# Nanobody variants against ribosomal protein bS20

The target was small ribosomal subunit protein bS20 from a Planctomycetota bacterium.

Target sequence: MPNSASAKKRDRQNEKRRVRNKARKTELKTIAKKVERAINDGNRDEAEMLYRRYAKRLDQAQSCSVLHKNAANRHKSRMAGKLHASLQAS

Starting nanobody, numbered sequentially along the chain: QVQLVESGGGLVQAGDSLRLSCAASGRTDRILIMGWFRQAPGKERERVASIIVGIGNTDYADSVKGRFTISRDNAKRTLYLQMNTLKPEDTAVYYCAASISKYDDYWGQGTQVTVSS

A model of the two together, with the target as the first chain:
């Protein structure tokens, strides 16, 4: 009879991975909100710092297969658009 | 404080190319975003293209997509606008702009681009 220790090990590893991946997604949402707030407040130095952090975390999530390449690119593009709109002709 | 100086404007024929340059000097280490704007006579100034410094993400007005390319040489602290397939409707004064903080936007003096048919 194959022992259940291998199945239990796989289950523990799957749960650890799920929790880690959820934490990564939550961090991405938190940084995104901070970037948007800094843009809305007109704090452009903070917005750049946070955008760089956001882009780095998106790349890391892509590298760890938490996000597909297309999703990571879409998130970067949407946030970049908000930054571009902050530079206006007035 | 930042000083922006544009160059490269001139009179060209439709279909020609021009490359605009914008030299940035002063406290440029905090520039978040740079861009090119243009203003034709009787029209409001409009954004042509912009780039997020350091990251390199670019954005373009629909009217110039595929024809204009914004780029930046970080070592020279110079912003470029490569303008290909110029049309008479591209005739305008072109301005370089940079944003450092909420209250510190900087503008160059402008360079005239005139495209004749």
């Amino acid at each position: 009879m194959p022992n259940s220790a291998s199945a239990k090990k796989r289950d523990r590893q799957n749960e650890k991975r799920r929790v880690r991946n959820k934490a990564r997604k939550t961090e991405l949402k938190t940084i995104a909100k901070k970037v948007e707030r800094a843009i809305n407040d007109g704090n452009r130095d903070e917005a750049e710092m946070l955008y760089r952090r956001y882009a780095k975390r998106l790349d890391q999530a892509q590298s760890c297969s938490v996000l597909h390449k297309n999703a990571a690119n879409r998130h970067k593009s949407r946030m970049a658009g908000k930054l571009h709109a902050s530079l206006q002709a007035s | 404080q930042v000083q922006l100086v544009e160059s490269g404007g001139g009179l060209v024929q439709a279909g020609d190319s021009l490359r605009l340059s914008c030299a940035a000097s002063g406290r440029t280490d905090r520039i978040l975003i740079m861009g090119w704007f243009r203003q034709a006579p009787g029209k409001e100034r409009e954004r042509v293209a912009s780039i997020i410094v350091g990251i390199g993400n670019t954005d373009y007005a629909d009217s110039v997509k595929g024809r204009f390319t914004i780029s930046r040489d970080n070592a020279k602290r110079t912003l470029y606008l490569q303008m290909n397939t110029l049309k008479p409707e591209d005739t305008a004064v072109y301005y370089c702009a940079a944003s450092i903080s909420k209250y510190d936007d900087y503008w160059g003096q402008g360079t005239q681009v005139t495209v004749s048919s």

All structures and binding changes described here were computed, and none was checked by experiment.

## 1. S50G

Ser50, in CDR2 of the nanobody, formed a hydrogen bond with target His84. With glycine there, predicted affinity fell, and the starting design remained the current lead. The variant could not be placed on the target with confidence. Glycine has no hydroxyl and loosens the backbone, so a lost hydrogen bond or a less ordered CDR2 may have been responsible.

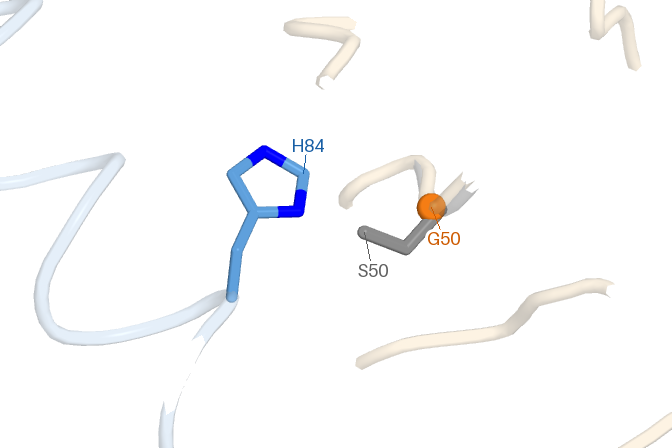
S50G overlaid on the earlier pose near target His84, with the old side chain in gray, the new one in orange and target residues in blue. Dashes in these pictures mark polar contacts in a single prediction; the discussion ignores those that don't recur across predictions.

## 2. I52L+D105Q

Ile52 in CDR2 rested against target Ala80, Leu83 and His84, while Asp105 in CDR3 had no lasting contact. Predicted affinity rose, making this variant the current lead.

Leu52 kept Leu83 and His84 but lost Ala80. Gln105 lay against target Leu87 and hydrogen-bonded to the backbone of Ser86 and Gln88. Glutamine is longer than aspartate and can donate hydrogen bonds, which plausibly suited this exposed backbone, although neither mutation was tested alone.

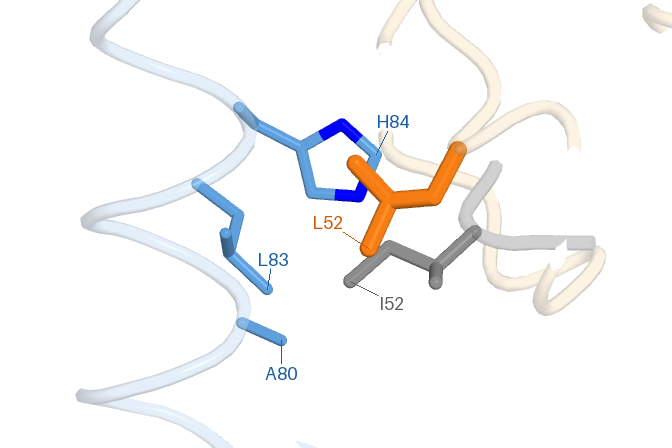
I52L beside target Ala80, Leu83 and His84.

## 3. T58L

Thr58 in CDR2 only grazed target His84. Leucine raised predicted affinity and was carried forward. Its contact with His84 was just as faint, but elsewhere nanobody Lys102 settled against target Asn40, and nanobody Ile33 lost touch with His84. The benefit may have been indirect, through the shape of CDR2 or the seating of the nanobody.

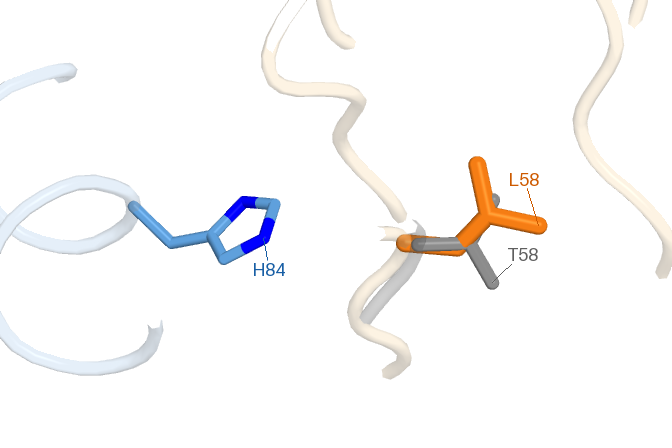
T58L near target His84.

## 4. I100R

Ile100 in CDR3 lay at the edge of the interface, in marginal contact with target Gly42. Predicted affinity was about the same with arginine, and the current lead was kept. Arg100 made the same slight contact. The position probably faced mostly away from the target, leaving the new charge without a partner.

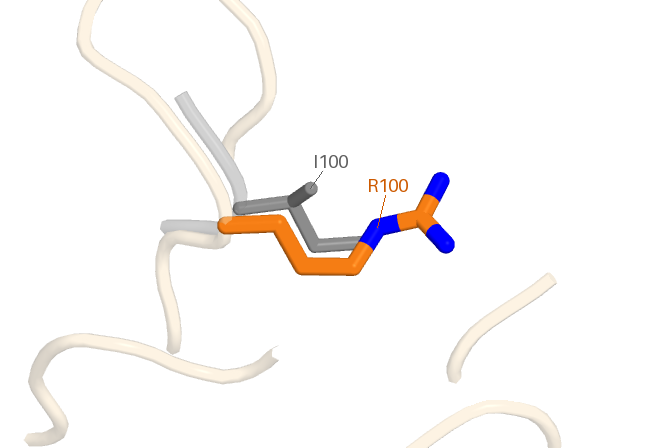
I100R, with no target residue close enough to be drawn.

## 5. T28V+G54P

Thr28 in CDR1 brushed target Arg44, and Gly54 in CDR2 sat loosely by Arg44, Glu48 and Arg52. The pair left predicted affinity essentially unchanged and was not adopted.

Val28 stayed peripheral. Pro54 pressed against Arg44 and Glu48, while its nanobody neighbor Ile55 lost contact with Glu48. The variant may simply have traded one contact for another.

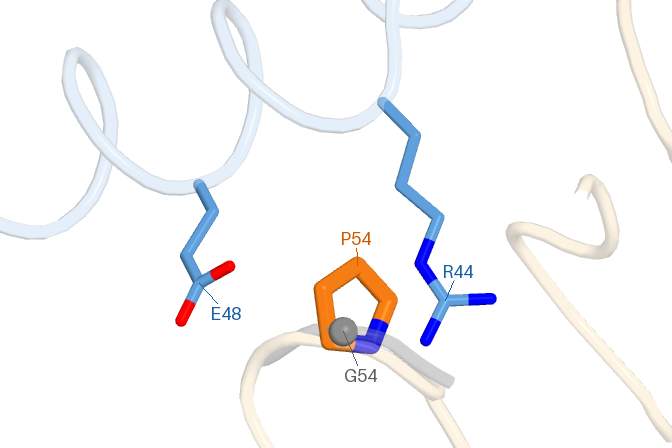
G54P beside target Arg44 and Glu48.

## 6. S99L

Ser99 in CDR3 made only glancing contact with target Leu87. Leucine produced no clear change in predicted affinity, so the current lead stood. Leu99 did fit against target Ser86 and Leu87, but the added hydrophobic contact may have been offset by the cost of accommodating a larger side chain.

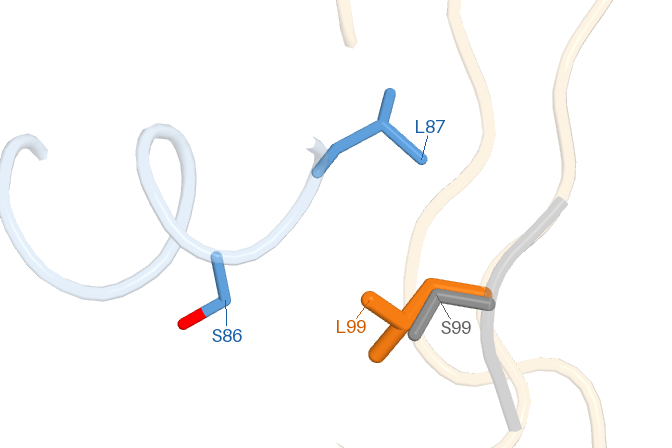
S99L beside target Ser86 and Leu87.

## 7. L32I

Leu32 in CDR1 lay against target Ile39, Gly42 and Arg44. Predicted affinity held level, and the mutation was set aside. Ile32 touched the same residues, suggesting that this patch accepted an aliphatic side chain of this size regardless of where it branched.

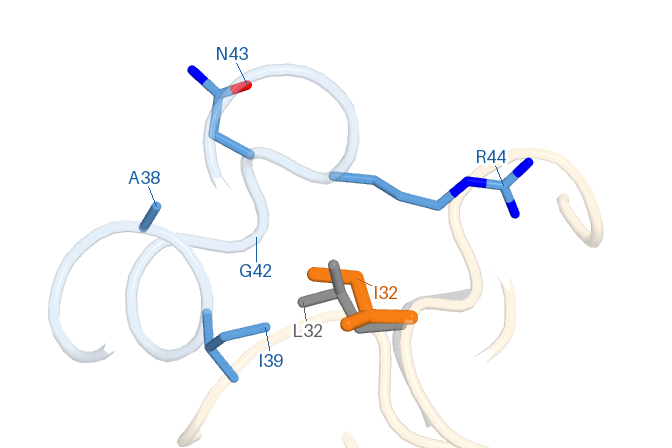
L32I among target Ile39, Gly42 and Arg44.

## 8. S99G+S101F

Both serines belonged to CDR3. Ser99 lightly touched target Leu87, and Ser101 skirted the target stretch from Ile39 to Gly42. Predicted affinity fell sharply, and the variant was discarded.

No reliable binding pose emerged. A phenyl ring may have been too bulky where the target helix ended, or glycine may have made CDR3 too flexible. The two effects could not be separated.

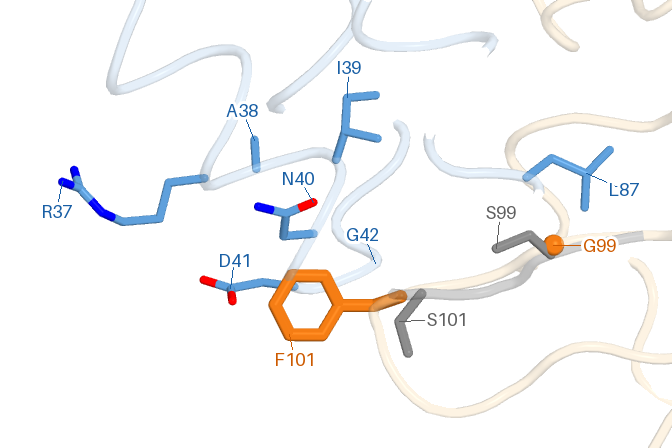
S99G+S101F overlaid on the earlier pose, near target Ile39 to Gly42 and Leu87.

## 9. I55H

Ile55 in CDR2 leaned on target Glu48 and Tyr51. Histidine lowered predicted affinity and was not kept. His55 retained Tyr51 but lost Glu48, while framework Arg47 of the nanobody gained hydrogen bonds to the backbone of target His84 and Leu87. A flat, polar ring probably covered the helix surface less well than isoleucine, and the new bonds evidently did not compensate.

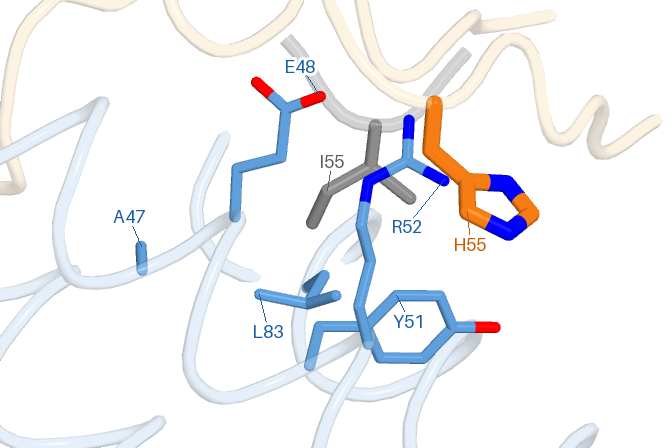
I55H near target Glu48 and Tyr51.

## 10. K102E

Lys102 in CDR3 rested on target Asn40, and their backbones shared a hydrogen bond. The charge reversal brought a large fall in predicted affinity, leaving the current lead in place.

The complex could no longer be modelled with confidence. Glutamate could in principle make the same backbone bond, so the side chain was the likelier cause. Its negative charge may have been repelled by nearby target Asp41.

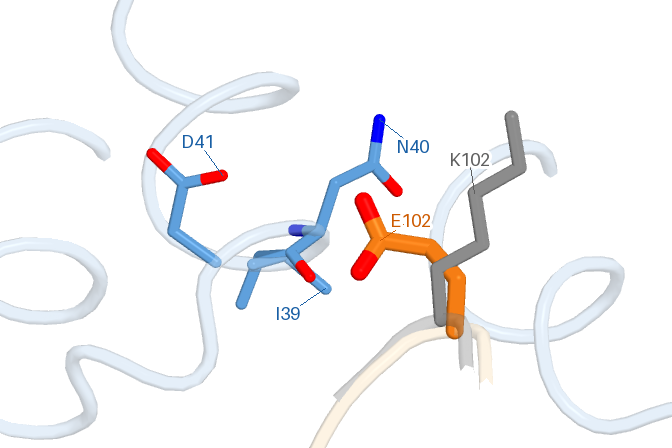
K102E overlaid on the earlier pose, near target Ile39, Asn40 and Asp41.

## 11. G35T+S101D

Gly35 in CDR1 was just within reach of target Leu87, and Ser101 in CDR3 bordered target Ile39 to Gly42. Predicted affinity fell steeply, and neither mutation was retained.

The variant had no dependable pose. Threonine may have crowded the space beside Leu87, or aspartate may have been unwelcome near target Asp41. This variant and S99G+S101F both replaced Ser101, which cast suspicion on changes there without isolating them.

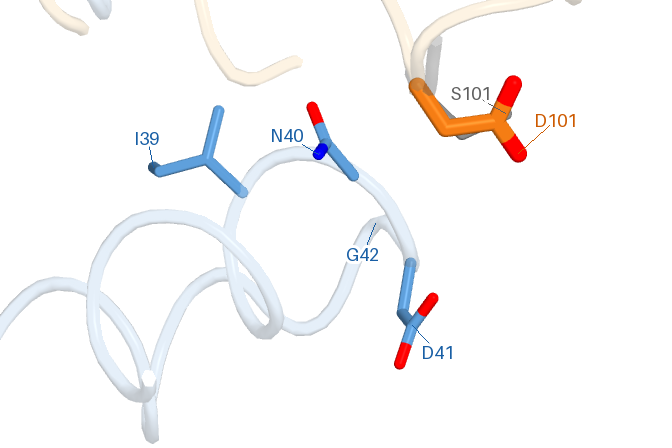
S101D overlaid on the earlier pose, near target Ile39, Asn40, Asp41 and Gly42.

## 12. I33L

Ile33 in CDR1 made hydrophobic contact with target Leu87. Predicted affinity fell with leucine, so isoleucine stayed. Leu33 reached both His84 and Leu87 on the target, and the contacts alone therefore did not explain the loss. One possibility was that the site preferred a side chain branched at the beta carbon, a shape that also suits extended backbone.

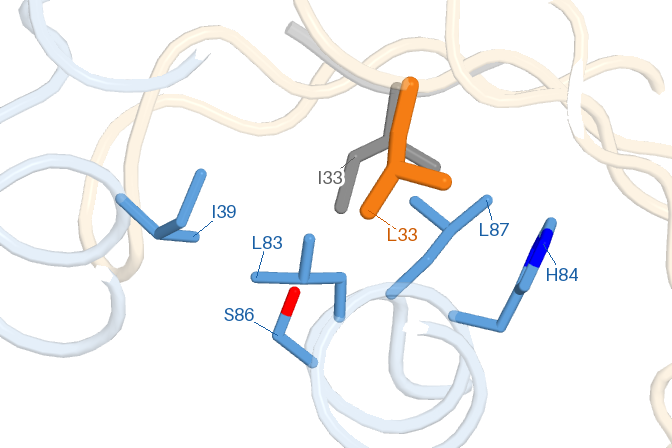
I33L near target His84 and Leu87.

## 13. I55T+A98S

Ile55 in CDR2 covered target Glu48 and Tyr51, whereas Ala98 in CDR3 scarcely reached target Leu87. Together the mutations gave a fall in predicted affinity and were dropped.

Ser98 remained marginal. Thr55 held Tyr51 but lost Glu48, as histidine had. This was consistent with position 55 favoring a sizeable nonpolar group, though a cost from A98S could not be excluded.

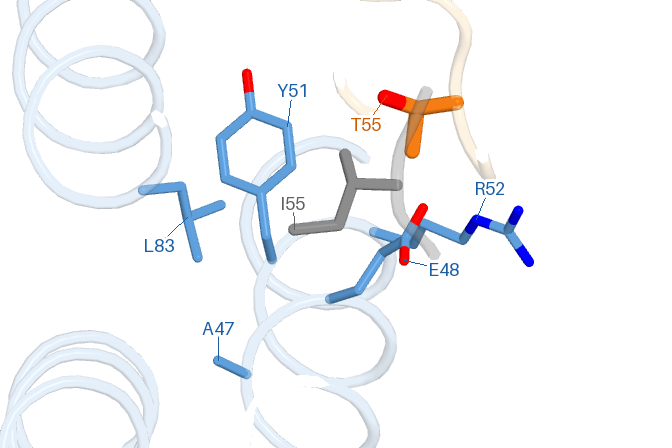
I55T near target Glu48 and Tyr51.

## 14. L58A

Leu58 in CDR2 had only a faint contact with target His84. When it was shortened to alanine, predicted affinity fell, and the current lead was retained.

Ala58 still grazed His84, but the pose moved. Nanobody Leu32 gained contact with target Glu48, and Lys102 exchanged target Asn40 for Gly42. Nanobody Ile31 lost its backbone hydrogen bond to target Arg44, and Gln105 came away from target Leu87. Since leucine outperformed both threonine and alanine, its bulk may have helped set the nanobody's orientation.

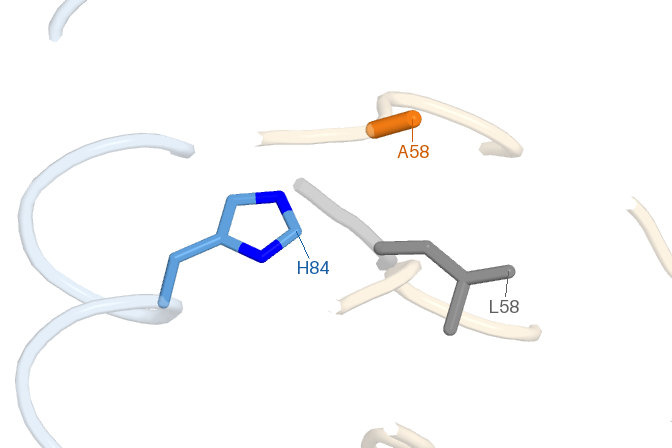
L58A near target His84.

## 15. I33V

Ile33 in CDR1 again started from its contact with target Leu87. This time predicted affinity rose, and the variant became the current lead.

Val33 touched both His84 and Leu87. Nanobody Arg47 formed hydrogen bonds to the backbone of those target residues, and Ser99 formed one to target Ser86. Valine keeps the beta branch with one carbon fewer, which may have let the target settle closer. The His84 contact and the Arg47 bonds had each appeared in poorer variants, so neither seemed sufficient alone.

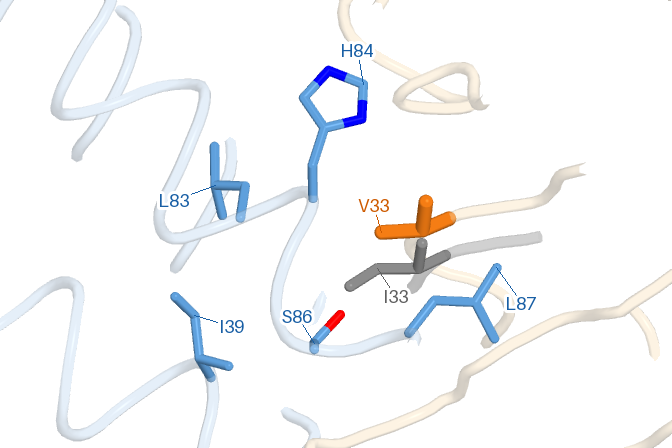
I33V near target His84, Ser86 and Leu87.

## 16. S99L

In the current lead, CDR3 Ser99 now hydrogen-bonded to target Ser86 and lay against Leu87. On this background leucine lowered predicted affinity and was rejected.

Leu99 touched Ser86 only. Nanobody Lys102 gained a backbone hydrogen bond with target Ile39, but Val33 lost target His84, framework Arg45 lost target Ala89, and Gln105 lost its bond to the Ser86 backbone. The same mutation had been neutral earlier, probably because serine then had no hydrogen bond to the target to give up.

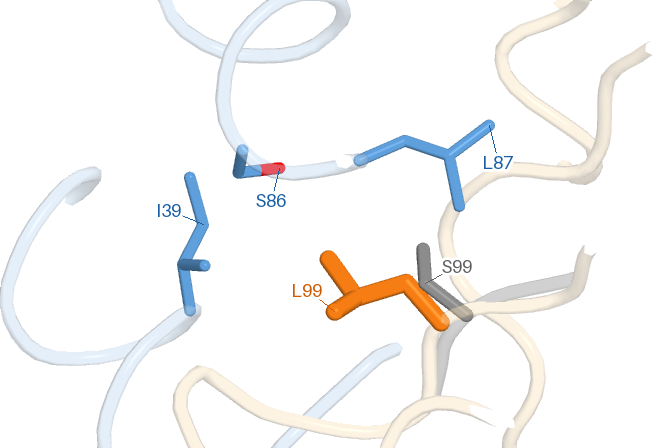
S99L near target Ile39, Ser86 and Leu87.

## 17. Y103G

Tyr103 in CDR3 made a fringe contact with target Asn40. Removing the ring left predicted affinity about where it was, and the current lead stayed. Gly103 lay faintly against target Ser86, and nanobody Gln105 lost its hydrogen bond to that residue's backbone. Neither the ring nor that particular bond appeared essential.

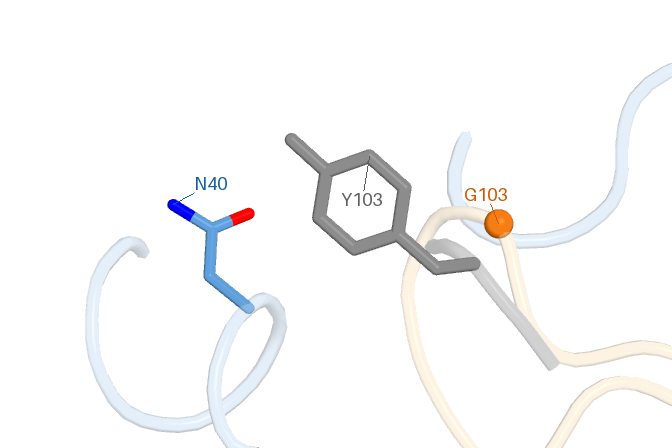
Y103G near target Asn40.

## The resulting design

The best design carried I33V+I52L+T58L+D105Q. Its predicted affinity was far above that of the starting nanobody, and its interface was modelled with moderate confidence.

Final sequence: QVQLVESGGGLVQAGDSLRLSCAASGRTDRILVMGWFRQAPGKERERVASILVGIGNLDYADSVKGRFTISRDNAKRTLYLQMNTLKPEDTAVYYCAASISKYDQYWGQGTQVTVSS

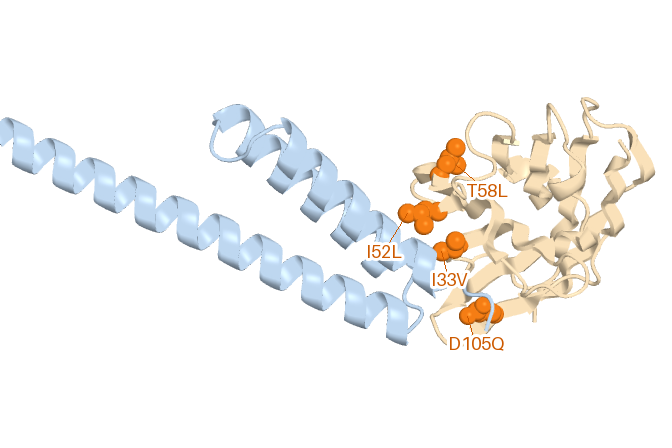
The final complex, with the target in pale blue, the nanobody in pale orange and the side chains that differ from the start as orange spheres.

## What the predictions favored for this target

The modelled interface centered on target His84 and Leu87, at the end of a helix and the start of the terminal loop. Nanobody Ser50 and Asn57 hydrogen-bonded to His84, with Val33, Leu52 and Asp59 against it. Val33, Phe37, Ala97, Ser99 and Gln105 surrounded Leu87, and Phe37, Arg45 and Trp107 met target Ala89. Arg47 and Gln105 bonded to the target backbone here.

Around this center, the predictions favored compact side chains: valine over isoleucine or leucine at 33, serine over glycine at 50, and serine at 99 once its hydrogen bond had formed. Leu52 and Gln105 were supported only as a pair. Leucine was preferred at 58 despite little direct contact.

At the second patch, the CDR1 backbone bonded to target Arg44, position 32 accepted leucine or isoleucine, and nonpolar Ile55 suited target Glu48 and Tyr51. Nanobody positions 100 and 103 tolerated large changes without benefit.

The predictions argued against polar replacements at 55 and, most strongly, against glutamate at 102 near target Asp41. Bulk or negative charge at 101, glycine at 99 and threonine at 35 also warranted caution, though each was seen only alongside another mutation.